# A nanobody against a WGR domain-containing protein

The target was a WGR domain-containing protein from Gammaproteobacteria, and the sequence used may represent a single domain of it.

Target sequence: MIVRWENEHDYYLAHLHQDMFGDWVLTRVWGQIGTQFGGIKHTLVSSLDEASILLDDIRHIQESRGMHKVLEADALESLPEPVRAQLQRELPF

Starting nanobody, 118 residues: QVQLQESGGGLVQAGGSLRLSCTTSGFDSNIIEVSWFRQAPGEEREFVGRILIRSGYTRYADSVKGRFTISRDNAKNTFYLQMNSLKTEDTAVYYCAADLIGRDPDYWGQGTQVTVSS

The site on the target combined a helix running from D49 to R65, strands bearing Y12, R28, W30, I40, K41, T43 and L44, and a loop from V45 to S47. The nanobody's CDR1 and CDR2 faced mainly the helix, while CDR3 reached the strands and the helix's far end. Numbering is sequential along each chain and follows no antibody scheme.

All structures and binding outcomes here came from computation, not measurement. Each step applied one or more mutations to the template, meaning the best design up to that point.

## CDR3 and the strands around target W30

Step 1 introduced D104S, which was predicted to outperform the starting design and became the template. Both aspartate and serine rested against target W30. A small neutral group may have suited the aromatic ring better than a carboxylate did, but the contacts alone did not explain the gain.

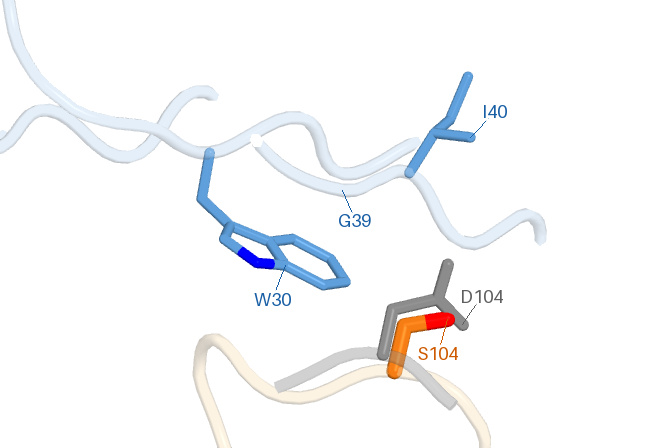
D104S beside target W30, G39 and I40, with the old side chain gray, the new one orange and target residues blue. These views use one predicted model apiece and draw its polar contacts as dashes; the discussion ignores those that don't recur across predictions.

In step 2, swapping in R50N+G102I left a weaker predicted binder, and the template stayed. Binder R50 had formed a salt bridge with target E50 and a hydrogen bond to the target L44 backbone, whereas asparagine only grazed E50. The new isoleucine added packing against target Y12 and W30, while binder S55 lost its bonds to target D57. The polar losses may have outweighed the packing, though neither mutation was tested alone.

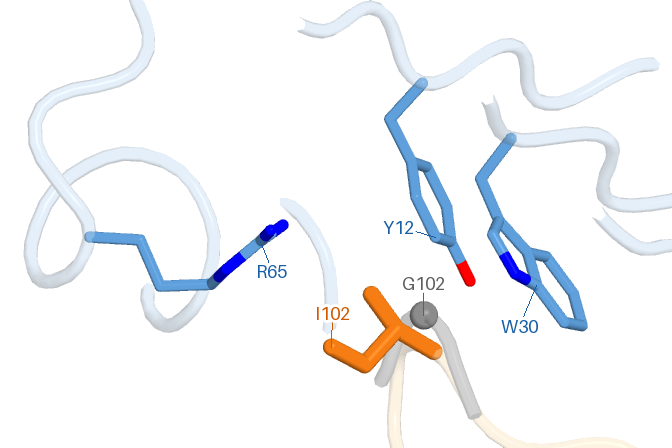
G102I with target Y12, W30 and R65.

Incorporating I101V+G102A in step 3 left predicted affinity about the same, and the pair was not kept. Valine gave up isoleucine's contact with target Q62 but gained a backbone hydrogen bond to target Y12. Alanine retained glycine's backbone bond to target W30 and also leaned on that residue. These small exchanges may have cancelled out.

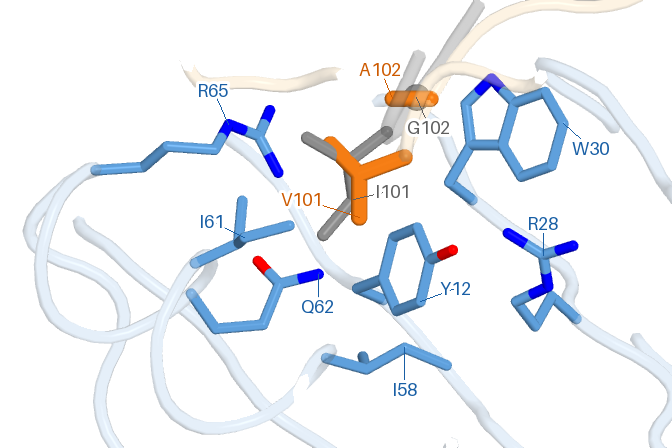
I101V+G102A among target Y12, W30, I61, Q62 and R65.

## CDR1, CDR2 and the target helix

Under L52D, in step 4, predicted binding was far worse, and the mutation was rejected. Leucine had nestled against target I53 and L54, but the variant could not be placed reliably on the target. A plausible cause was the cost of stripping water from a charged group at a hydrophobic patch flanked by target acids.

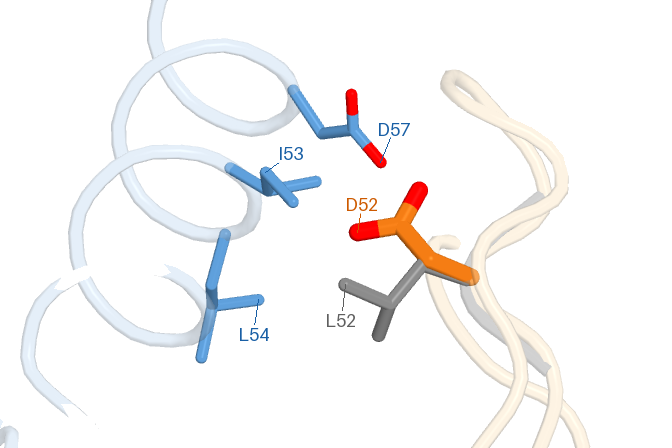
L52D laid onto the template's pose, near target I53, L54 and D57.

Step 5, L52I, gave a binder expected to be looser than the template, so leucine stayed. Isoleucine still met target I53 and L54 and also reached D57, but binder S55 lost its hydrogen bonds to that aspartate. Branching closer to the backbone may have shifted the loop, suggesting that shape mattered as well as hydrophobicity.

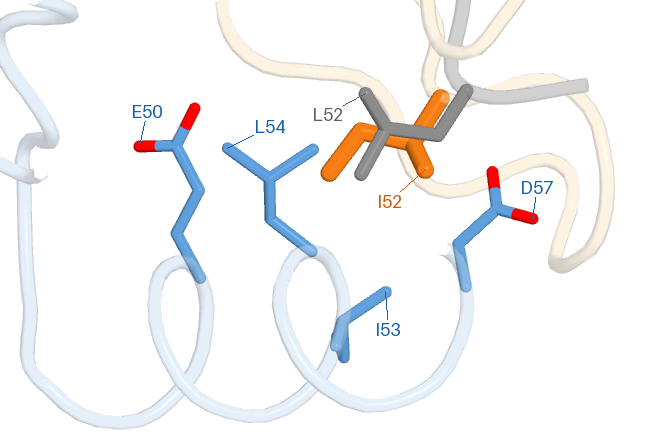
L52I with target E50, I53, L54 and D57.

In step 6, S29R roughly matched the template in predicted binding and was not retained. Serine and arginine alike merely brushed target I61, so the longer, charged side chain found no new partner from this edge of CDR1.

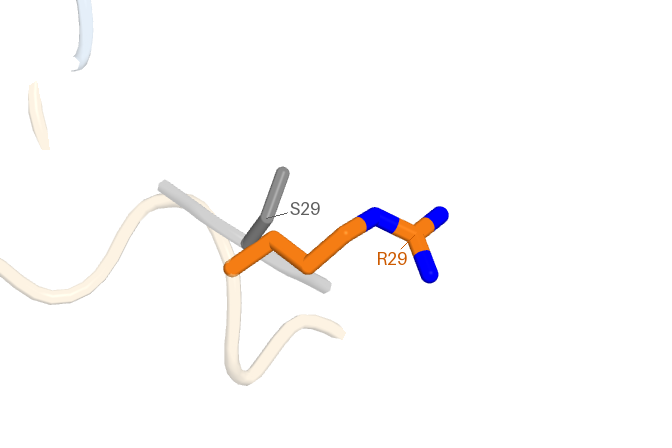
S29R, with no target residue near enough to be drawn.

Swapping in L52N+D106E at step 7 produced a far weaker predicted binder, which was discarded. The template had used L52 to cover target I53 and L54, and D106 to pair with target K41. The variant yielded no trustworthy pose for comparison. Its resemblance to step 4 cast suspicion on a small polar residue at binder position 52, although D106E could also have contributed.

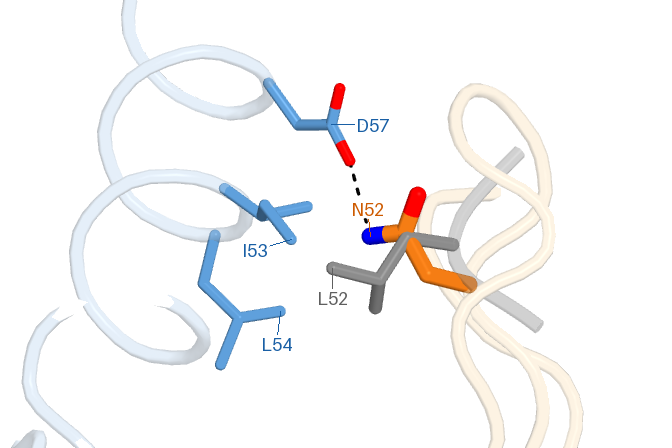
L52N near target I53, L54 and D57.

In step 8, incorporating R50D+S104K+D106S did not appreciably alter predicted affinity, and the template stood. Binder position 50 lost its links to target L44 and E50, position 106 lost its salt bridge to target K41, and the lysine only skimmed target W30 and G38. Binder E33 formed a new salt bridge with K41, which may have compensated in part. Even so, the contacts did not fully explain why these losses were tolerated.

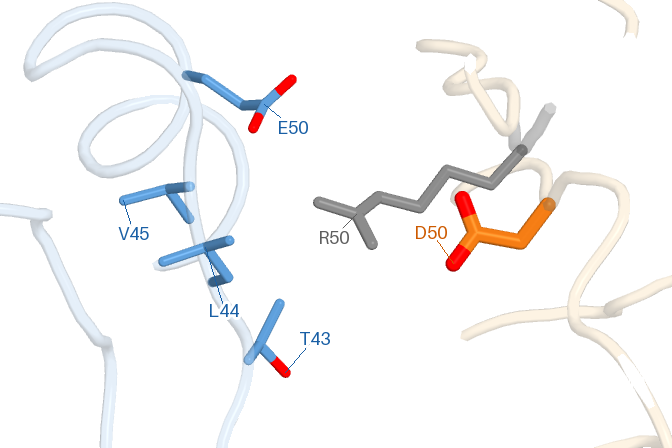
R50D with target T43, L44, V45 and E50.

## The aromatic patch and the helix's acidic flank

Under G102L, in step 9, modelled binding was better, and the variant became the template. Glycine had offered only a backbone hydrogen bond to target W30, whereas leucine lay against target Y12, W30 and R65. New backbone bonds also joined binder L100 to target K41 and binder I101 to target Y12. Covering the aromatic surface and settling the neighboring backbone could both have helped.

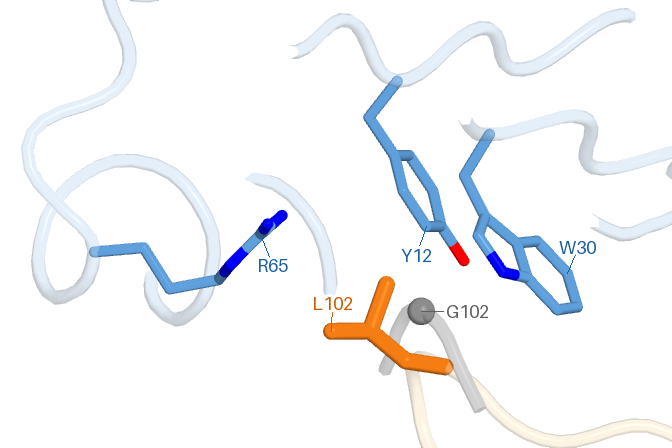
G102L among target Y12, W30 and R65.

Step 10, R54V+R59G, was predicted to bind more tightly than the template and was carried forward. Valine lost arginine's hydrogen bond to target H60, but sat against D57, H60 and I61 and bonded to D57 through its backbone. Glycine surrendered a hydrogen bond to target S46 and a salt bridge to target E50, while binder Y57 gained a hydrogen bond to E50. CDR2 may have fitted the helix better, though the gain could not be assigned to either mutation alone.

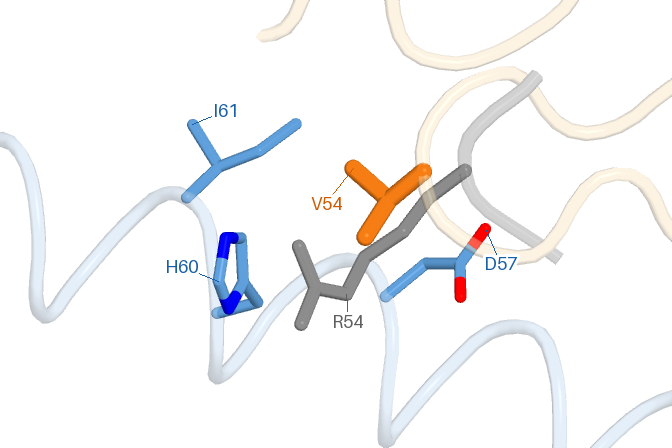
R54V beside target D57, H60 and I61.

In step 11, the reversal L102G about equalled the template in computed binding, and leucine was retained. Glycine kept the backbone bond to target W30, but leucine's packing and nearby CDR3 backbone bonds disappeared. Binder I101 picked up contacts with target Q62 and R65, perhaps in compensation. The advantage seen in step 9 thus appeared to depend on the rest of the binder.

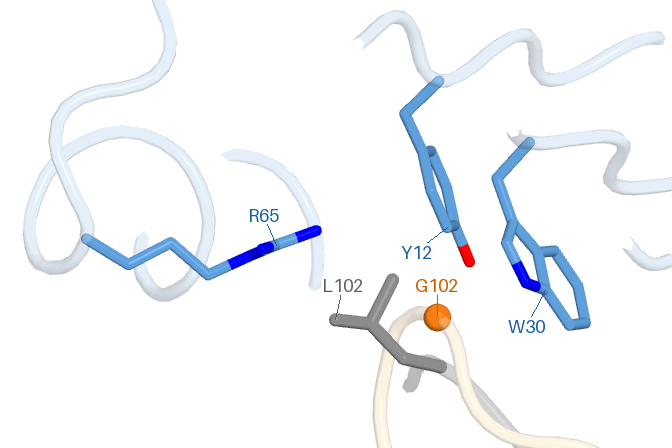
L102G with target Y12, W30 and R65.

Swapping in V54N at step 12 made a weaker predicted binder, so valine stayed. Asparagine hydrogen-bonded to target D57 but no longer lay against H60 or I61, and binder Y57 lost its bond to target E50. A short polar side chain seemed a poor exchange for broader coverage of the helix.

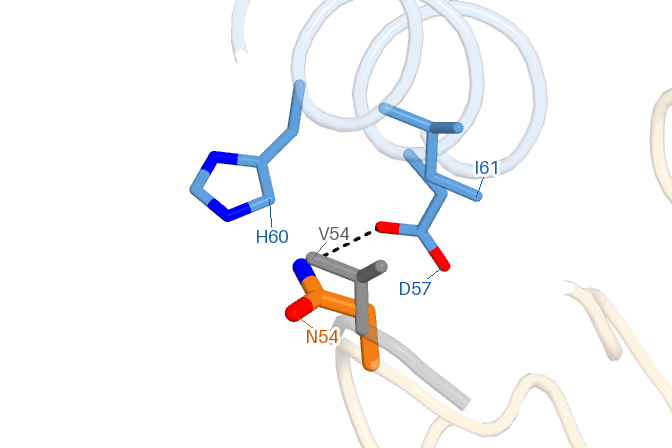
V54N near target D57, H60 and I61.

Incorporating R50L in step 13 sharply reduced predicted affinity, and the mutation was dropped. Leucine made no lasting contact where arginine had engaged target E50 and the L44 backbone. Binder Y57 also lost its bond to E50, and binder L100 and R103 lost theirs to target K41. This single mutation showed arginine's value in this template. Its removal may have been tolerated in step 8 because binder R59 could still pair with E50, although R59 had not prevented the decline in step 2.

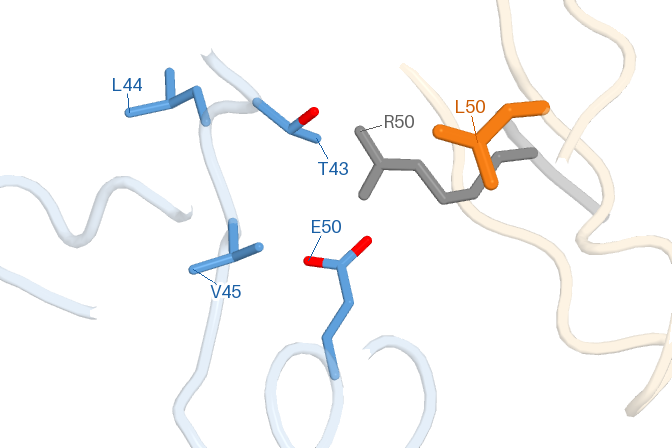
R50L beside target T43, L44, V45 and E50.

Under V54R+L102G, in step 14, computed binding was worse, and the template was unchanged. Arginine formed a salt bridge with target D56 and a hydrogen bond to H60, but lacked valine's contact with target I61 and backbone bond to D57. Glycine again vacated the aromatic patch. Since L102G alone had been about neutral, the decline pointed to V54R, at least when paired with that glycine.

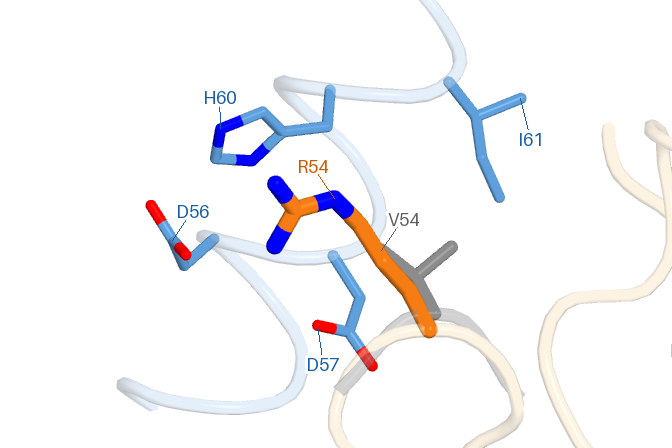
V54R with target D56, D57, H60 and I61.

## The rim of the site and the strand bearing target K41

Step 15, S55Y+S104W, was expected to bind far more loosely than the template and was set aside. Binder S55 had hydrogen-bonded to target D57, while S104 had touched target W30 and bonded to the I40 backbone. No dependable arrangement emerged for the variant. Either bulky aromatic group could have crowded a space that had accommodated serine.

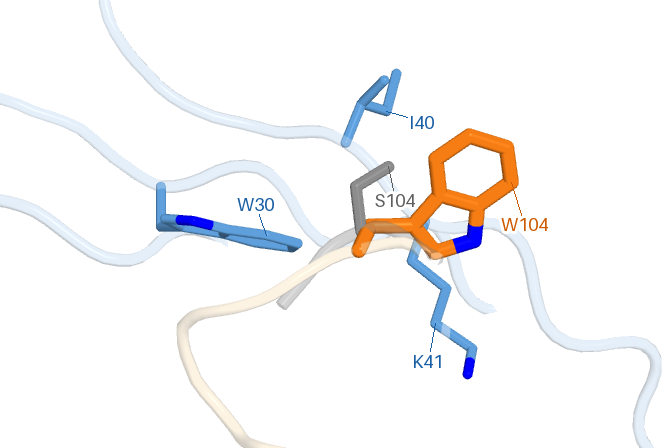
S104W near target W30, I40 and K41.

In step 16, E33A+V54R+L100H was predicted to outperform the template and replaced it. Alanine made no stable contact where glutamate had grazed target T43, and histidine preserved leucine's backbone bond to target K41. Arginine formed salt bridges with target D56 and D57. Elsewhere, binder F47 met target S46, binder Y57 moved its hydrogen bond from target E50 to S47, and binder S55 let go of D57. A less negative binder may have suited the acidic helix, but no mutation was isolated, and V54R had fared differently in step 14.

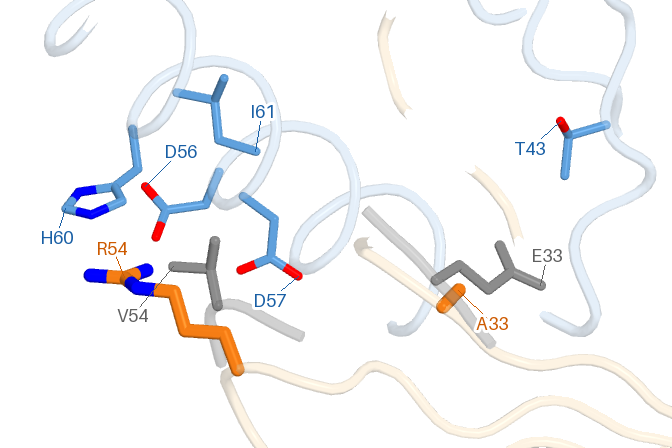
V54R and E33A with target T43, D56, D57, H60 and I61.

Swapping in R103E at step 17 left an about equally good predicted binder, which was not adopted. Both residues bonded to target K41 through the binder's backbone, which probably explained why reversing the side chain's charge mattered so little.

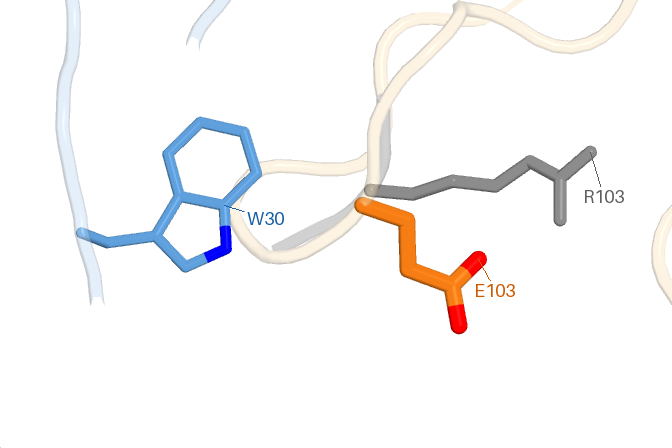
R103E beside target W30.

## CDR2 around target E50

Incorporating R50G+G59H+D106S in step 18 reduced predicted affinity, and the template stayed. Glycine abandoned arginine's links to target L44 and E50, while histidine rested on E50 without forming a salt bridge. Serine replaced the salt bridge to target K41 with a hydrogen bond. Binder I32 gained contacts along the helix, but the lost charge pairing may have counted for more. The individual effects were not separated.

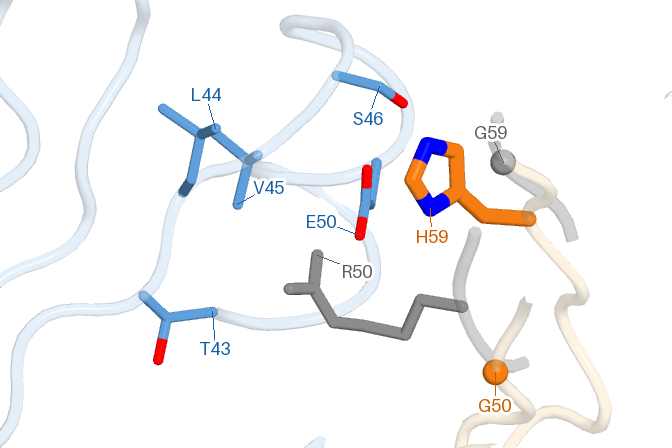
R50G and G59H near target T43, L44, V45, S46 and E50.

Under L52Y, in step 19, predicted binding was essentially unaffected, and leucine was kept. Tyrosine preserved the contacts with target I53 and L54 and added packing and a hydrogen bond at E50. Possibly offsetting this, binder F47 lost contact with target S46, and binder R54 came close to the like-charged target R59. The position evidently had room for an aromatic ring.

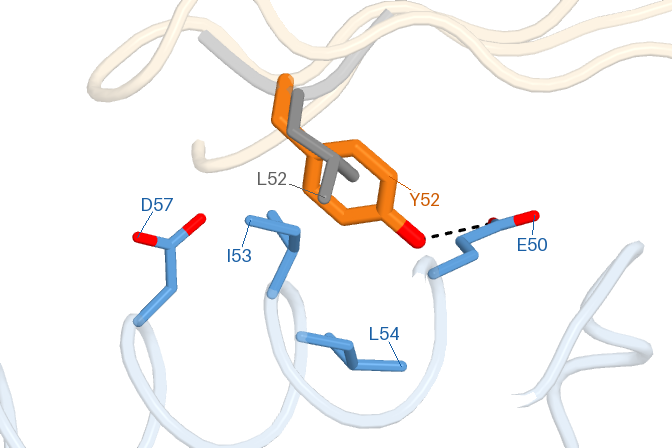
L52Y with target E50, I53, L54 and D57.

## The whole interface

The best design was the template from step 16, which was predicted to bind far better than the start. It carried E33A+R59G+L100H+G102L+D104S, with position 54 back at its original arginine.

Final sequence: QVQLQESGGGLVQAGGSLRLSCTTSGFDSNIIAVSWFRQAPGEEREFVGRILIRSGYTGYADSVKGRFTISRDNAKNTFYLQMNSLKTEDTAVYYCAADHILRSPDYWGQGTQVTVSS

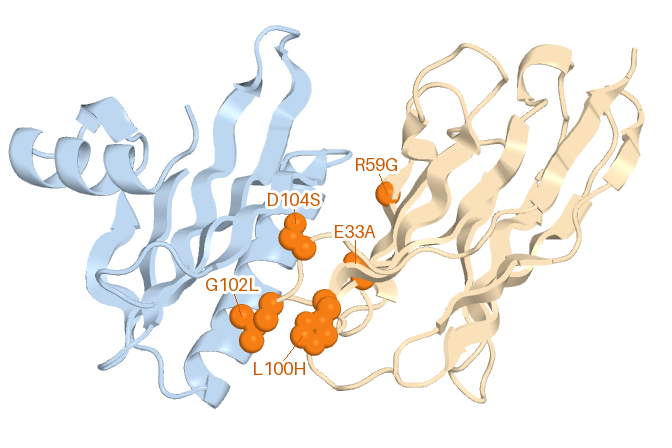
The final complex, with the target pale blue, the binder pale orange and side chains that differ from the start as orange spheres.

Along the helix, the predictions favored arginine at binder position 50 to engage target E50 and the L44 backbone, although one combination tolerated its loss. Position 52 did best with leucine or tyrosine over target I53 and L54. Position 54 suited a side chain covering target D57 and H60, either valine or arginine depending on the accompanying mutations.

Across the strands, the predictions favored serine over aspartate at binder position 104, beside target W30. Leucine at 102 covered target Y12, W30 and R65, with a benefit that depended on context, and an aliphatic residue at 101 spanned Y12 and the helix. Binder D99 paired with target R28 and K41, and binder D106 with K41, though neither was mutated alone. Positions 100 and 103 held K41 through their backbones and appeared less demanding about side chains.

The predictions argued against small polar or acidic residues at binder position 52 and, less severely, isoleucine there. They also disfavored leucine at 50, asparagine at 54, and bulky aromatics at 55 and 104 together.